# Reading a Nanobody Interface on a Bacterial Thioesterase

A proline, the first of two in a row on a surface loop, marks the site on bacterial 4-hydroxybenzoyl-CoA thioesterase studied here. Helices and strands supply further contact points around it. The binder is a 118-residue nanobody.

Target sequence: MTERLDAYRDRLRGFLPDLLGVRLLEVSPERVTAELEVRRELCTVPGILHGGAIMAFADTLGAVATVATIPPGAGTTTIESKSNFFAPGREGTVVRGETTPLHKGRRTMTWQTRVTDPDGRLLAVVTQTQLISPPEGP

Starting nanobody: QWQLVESGGGLVQAGGSLRLSCTASGFSLSTYNMGWYRQTAGNEREWVAFITTDGITWYADSVKGRFTISRDNAKNTVYLQMNSLKPEDTAVYYCAAHSPSFGLLVHWGQGTPVTVSS

Structures and binding changes alike are computed, not measured, and reflect a model's assessment of each variant's interface.

At the start, the binder's CDR2 loop meets that proline, target P71, and reaches across to target K104. CDR1 hydrogen-bonds to the backbone of target A68, while CDR3 rests against the helical target residues A7, R11 and V67. Each round compares one binder mutation with the current lead, the best design so far.

## Round 1: F102Y

Problem: In CDR3, F102 rests against target R11 and V67. Is predicted binding weaker or stronger with F102Y?

Solution: Neither; it is about the same, and F102 stays. The tyrosine lies against target Y8 instead and makes a backbone hydrogen bond with it, apparently an even trade.

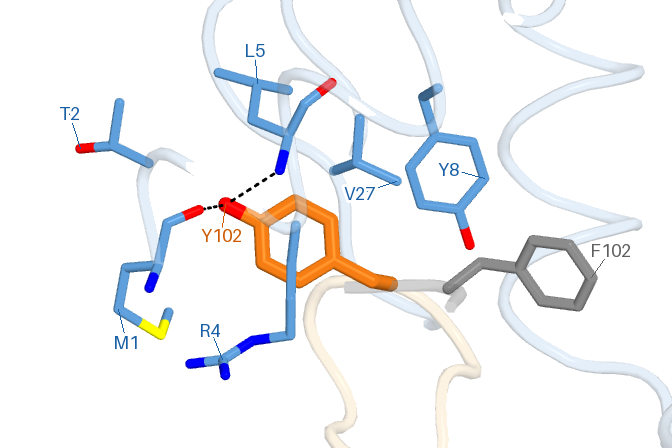
F102Y near target R4, L5 and Y8, with the old binder overlaid on the new pose (old side chain gray, new one orange, target residues blue). The close-ups each come from a single predicted structure, whose polar contacts are dashed; a bond that most other predictions lack is treated as absent in the text.

## Round 2: S101T

Problem: S101 in CDR3 only grazes target E3, R4 and Y8. How would S101T change engagement with the target?

Solution: It strengthens predicted engagement and joins the current lead. T101 merely brushes target V27, S28 and P29, but binder N33 gains a hydrogen bond to the backbone of target T69, and binder P100 settles against target A68. The branched threonine may help indirectly by shaping the loop.

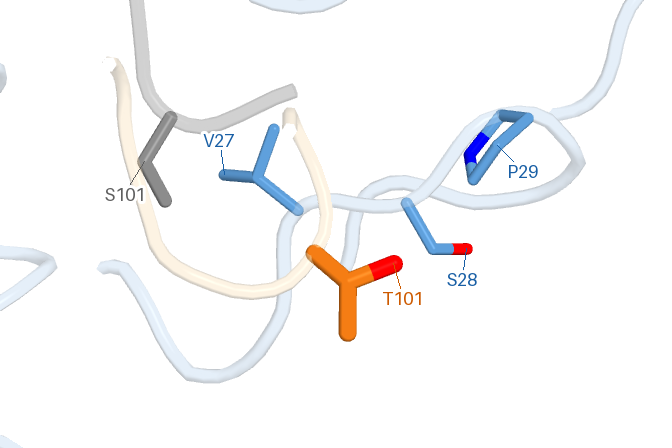
S101T near target V27, S28 and P29, with the old binder overlaid on the new pose.

## Round 3: F50T

Problem: F50 in CDR2 covers target I70, P71 and P72. What impact does F50T have on binding strength?

Solution: Predicted strength falls sharply, and the model cannot place the binder reliably. Threonine is probably too small and polar to cover this nonpolar loop. F50 stays.

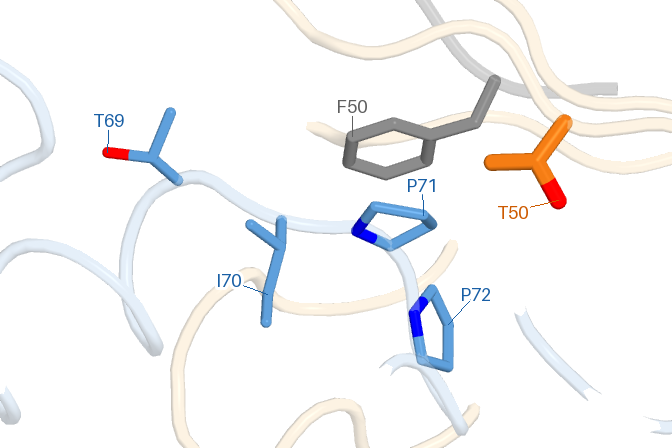
F50T beside target T69, I70, P71 and P72.

## Round 4: F50I

Problem: F50I replaces the same ring on target I70, P71 and P72 with a branched hydrocarbon. Should it go forward in affinity maturation?

Solution: No; it is predicted to undermine binding severely. With no trustworthy complex, there are no new contacts to read, but hydrophobicity alone seems insufficient. Isoleucine lacks the reach and flat face of phenylalanine.

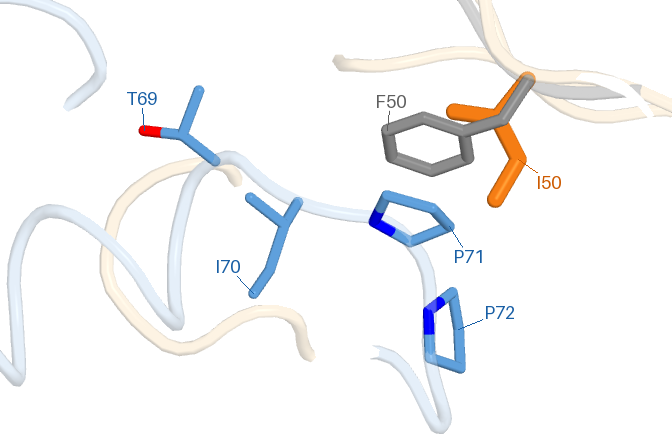
F50I beside target I70, P71 and P72, with the variant overlaid on the earlier pose.

## Round 5: F50Y

Problem: F50Y adds a hydroxyl to the ring that covers target I70, P71 and P72. Would this variant bind more weakly than the current lead, or more strongly?

Solution: Probably neither; the predictions are roughly equal, so F50 remains. Y50 keeps the packing and hydrogen-bonds to the backbone of target I70. Elsewhere, binder T101 and F102 gain contact with target R4 and Y8 respectively, while binder P100 leaves target A68. The ring seems to be what counts, consistent with the way aromatic faces stack on prolines.

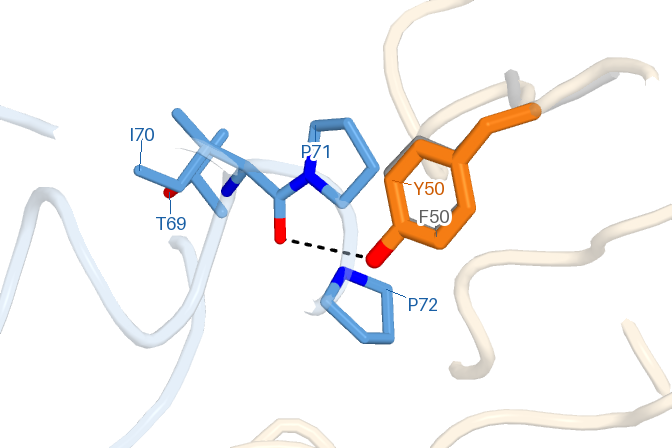
F50Y beside target T69, I70, P71 and P72.

## Round 6: I56R

Problem: I56 in CDR2 lies along target K104, G105 and R106. Does binding go down after I56R?

Solution: Yes, predicted binding drops steeply, and no dependable pose emerges. Arginine would bring a long, positive side chain to an already positive patch, which may spoil a close nonpolar fit. I56 is retained.

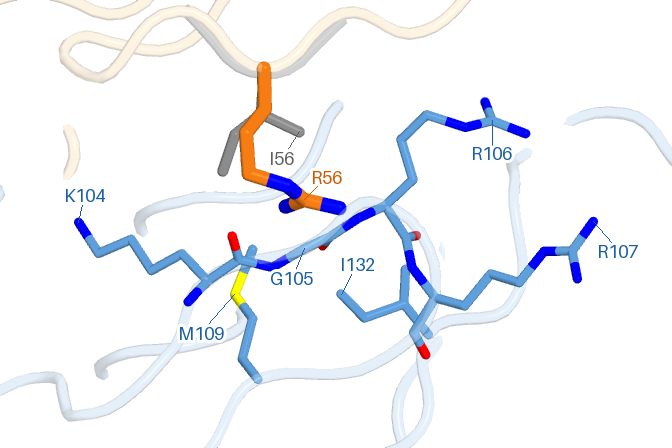
I56R near target K104, G105 and R106, with the variant overlaid on the earlier pose.

## Round 7: W58Y

Problem: W58 in CDR2 nestles among target I70, P71, R106, M109, I132 and P134, and hydrogen-bonds to the backbone of that arginine. Is the binder weaker or stronger with W58Y?

Solution: Far weaker in the prediction, with its placement left uncertain. Tyrosine is aromatic too, but it probably cannot match both the breadth of tryptophan and the position of its hydrogen-bond donor. W58 stays.

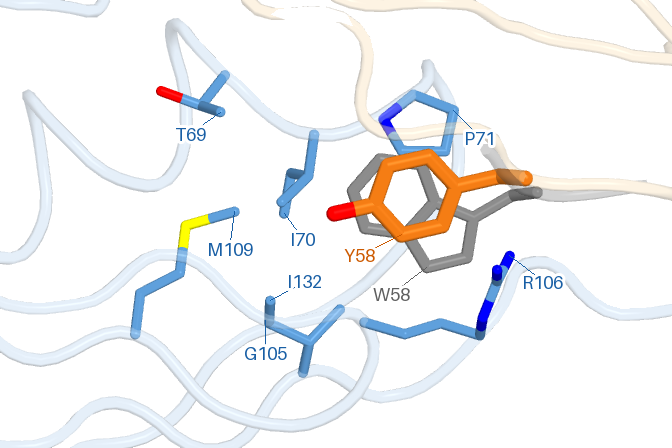
W58Y among target I70, P71, R106, M109 and I132.

## Round 8: G103L

Problem: G103 in CDR3 makes only glancing contact with target R4 and Y8. How would G103L change engagement?

Solution: It strengthens modelled engagement and joins S101T in the current lead. L103 presses against target A7, Y8 and V67, likely covering a helical surface that glycine leaves bare. Binder T101 also gains packing with target R4 and a hydrogen bond to the backbone of target V27. These gains apparently outweigh the loss of binder N33's bond to target T69 and binder I56's contact with target G105.

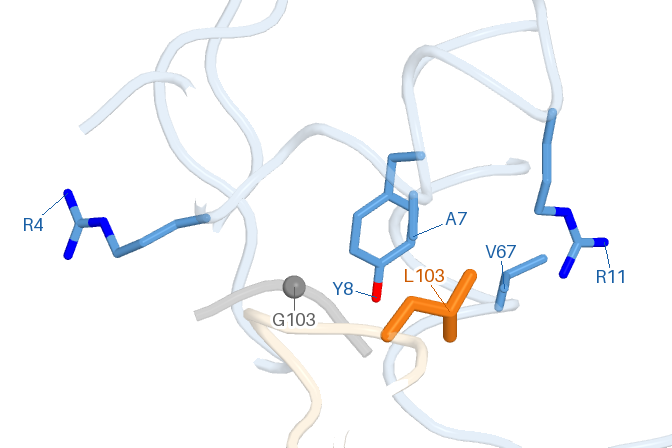
G103L near target R4, A7, Y8, R11 and V67.

## Round 9: W58D

Problem: Binder W58 now touches target I70, P71, R106, M109 and P134 and retains its hydrogen bond. What does W58D do to binding strength?

Solution: Computed strength decreases greatly, and the model settles on no reliable arrangement. A negative charge might look suitable near target R106, but aspartate presumably cannot replace the broad packing surface of tryptophan. The current lead is unchanged.

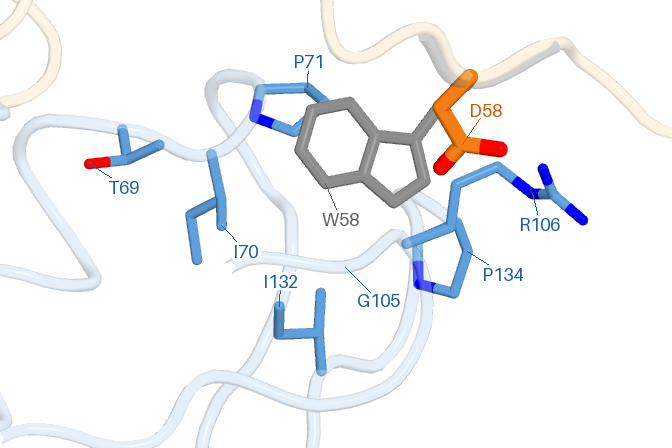
W58D near target I70, P71, R106 and P134, with the variant overlaid on the earlier pose.

## Round 10: L103P

Problem: Binder L103 sits against target A7, Y8 and V67. Should L103P be carried forward?

Solution: No; it is expected to weaken binding. Proline keeps contact with target A7 and Y8 but loses V67. Its shorter reach is a likely cause, and its constrained backbone may contribute.

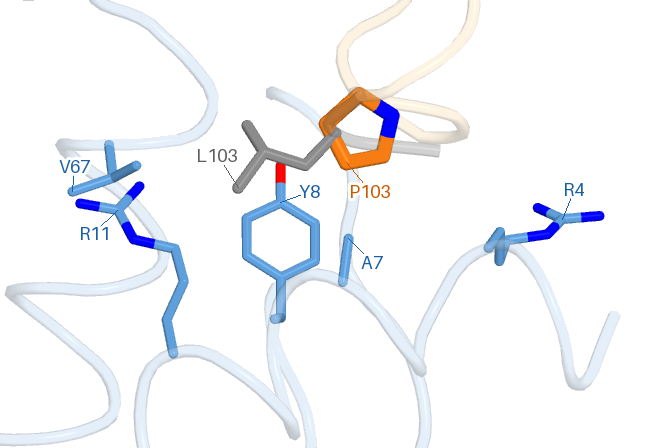
L103P near target A7, Y8 and V67.

## Round 11: I56V

Problem: Binder I56 now contacts target K104 and R106, and I56V shortens it by one carbon. Would the variant bind more weakly or more strongly than the current lead?

Solution: Much more weakly, the model predicts, so I56 stays. No credible pose is available to explain so large an effect. Since both valine and arginine fare badly, the position may depend on isoleucine's particular shape.

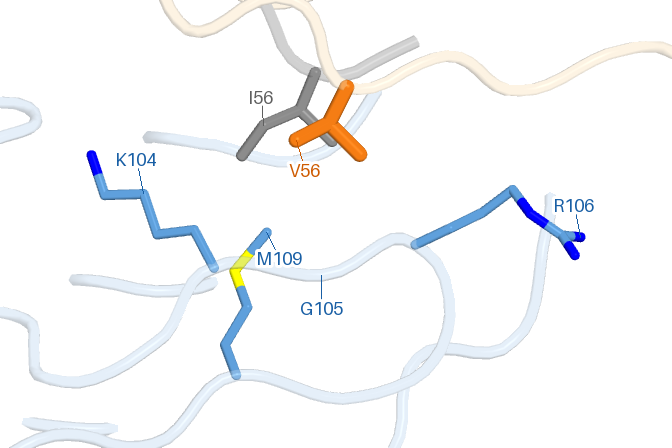
I56V near target K104, G105, R106 and M109.

## Round 12: T52N

Problem: T52 in CDR2 leans on target T69. Does binding go down after T52N?

Solution: No, predicted binding rises greatly, and T52N enters the current lead. N52 hydrogen-bonds to the backbone of target T69, while binder D54 gains packing with target K104 and binder I56 regains target G105. The longer amide side chain probably reaches a backbone group at the helix end, helping to seat CDR2.

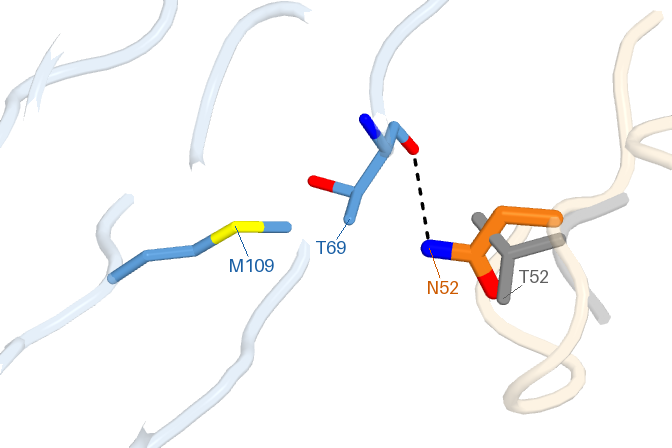
T52N near target T69 and M109.

## Round 13: D54Y

Problem: D54 in CDR2 lies against target K104 and forms a salt bridge with it, but also sits near the negative charge of target E30. Is binding weaker or stronger with D54Y?

Solution: Weaker, as modelled, so D54 remains. Y54 touches target P29, T69 and K104 and hydrogen-bonds to that proline's backbone. The lost salt bridge seems worth more than these contacts and the relief from repulsion combined.

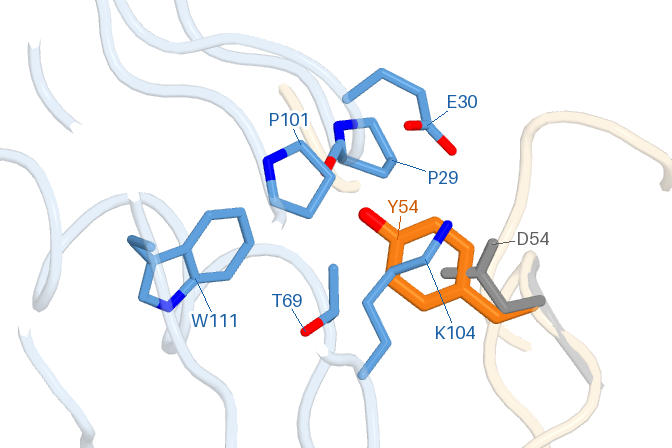
D54Y near target P29, E30, T69 and K104.

## Round 14: L103K

Problem: Binder L103 spans target A7, Y8 and V67. How would L103K alter engagement?

Solution: It weakens predicted engagement, and L103 is kept. Lysine holds on to target Y8 but loses A7 and V67. A flexible, charged chain probably covers this patch less well than leucine's branched, nonpolar tip.

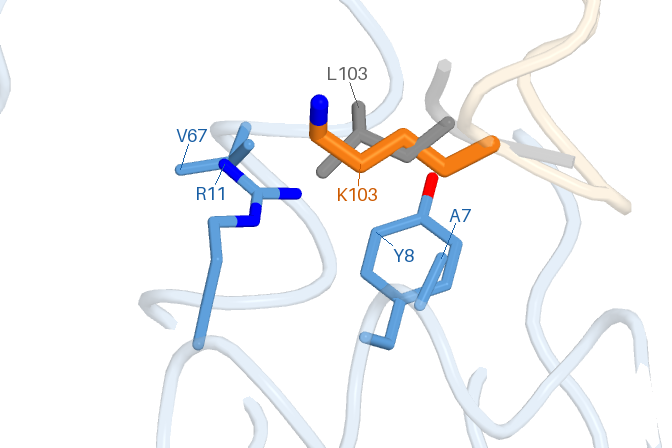
L103K near target A7, Y8, R11 and V67.

## Round 15: F50M

Problem: Binder F50 still covers target I70, P71 and P72. What is the impact of F50M on binding strength?

Solution: Predicted strength decreases, so F50 stays. Methionine contacts target I70 and P71 but misses P72. The penalty is milder than those of threonine and isoleucine in an earlier lead, suggesting that a long nonpolar chain can partly stand in for a ring.

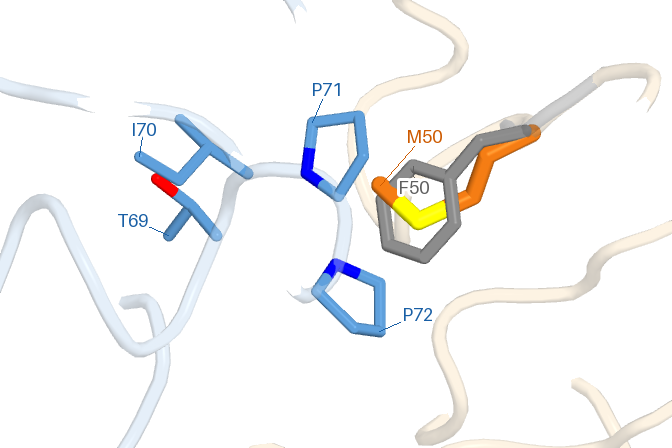
F50M beside target T69, I70, P71 and P72.

## What this target wants from a binder

The best design in the series is T52N/S101T/G103L. It ranks far above the start in predicted binding, and its interface is modelled with confidence.

Final sequence: QWQLVESGGGLVQAGGSLRLSCTASGFSLSTYNMGWYRQTAGNEREWVAFINTDGITWYADSVKGRFTISRDNAKNTVYLQMNSLKPEDTAVYYCAAHSPTFLLLVHWGQGTPVTVSS

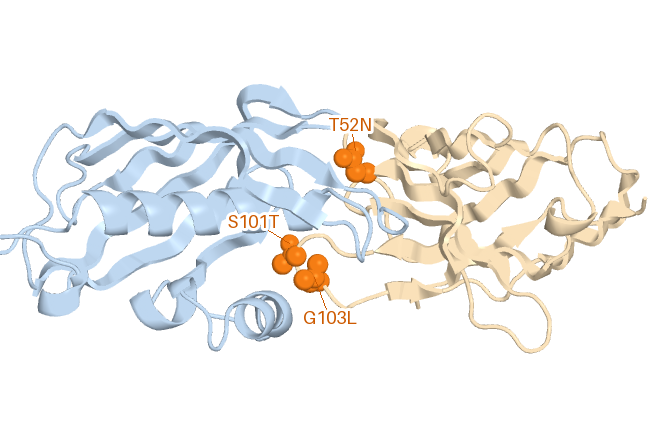
The whole final complex, with the target pale blue, the binder pale orange and the T52N/S101T/G103L side chains as orange spheres.

The predictions favor an aromatic core against target I70 and P71: phenylalanine or tyrosine at binder position 50, and tryptophan at 58, which also bonds to the backbone of target R106. Around this core, they favor asparagine at binder position 52 to reach the backbone of target T69, aspartate at 54 to pair with target K104, and isoleucine at 56 to lie along target K104 to R106.

In CDR3, they favor leucine at 103 to cover target A7, Y8 and V67, and threonine over serine at 101. Binder position 102 accepts phenylalanine or tyrosine, at least in the starting design.

The largest predicted losses come from threonine or isoleucine at binder position 50, arginine or valine at 56, and tyrosine or aspartate at 58, so even conservative swaps in CDR2 deserve caution. Methionine at 50, tyrosine at 54, and proline or lysine at 103 carry smaller predicted costs but are also best avoided.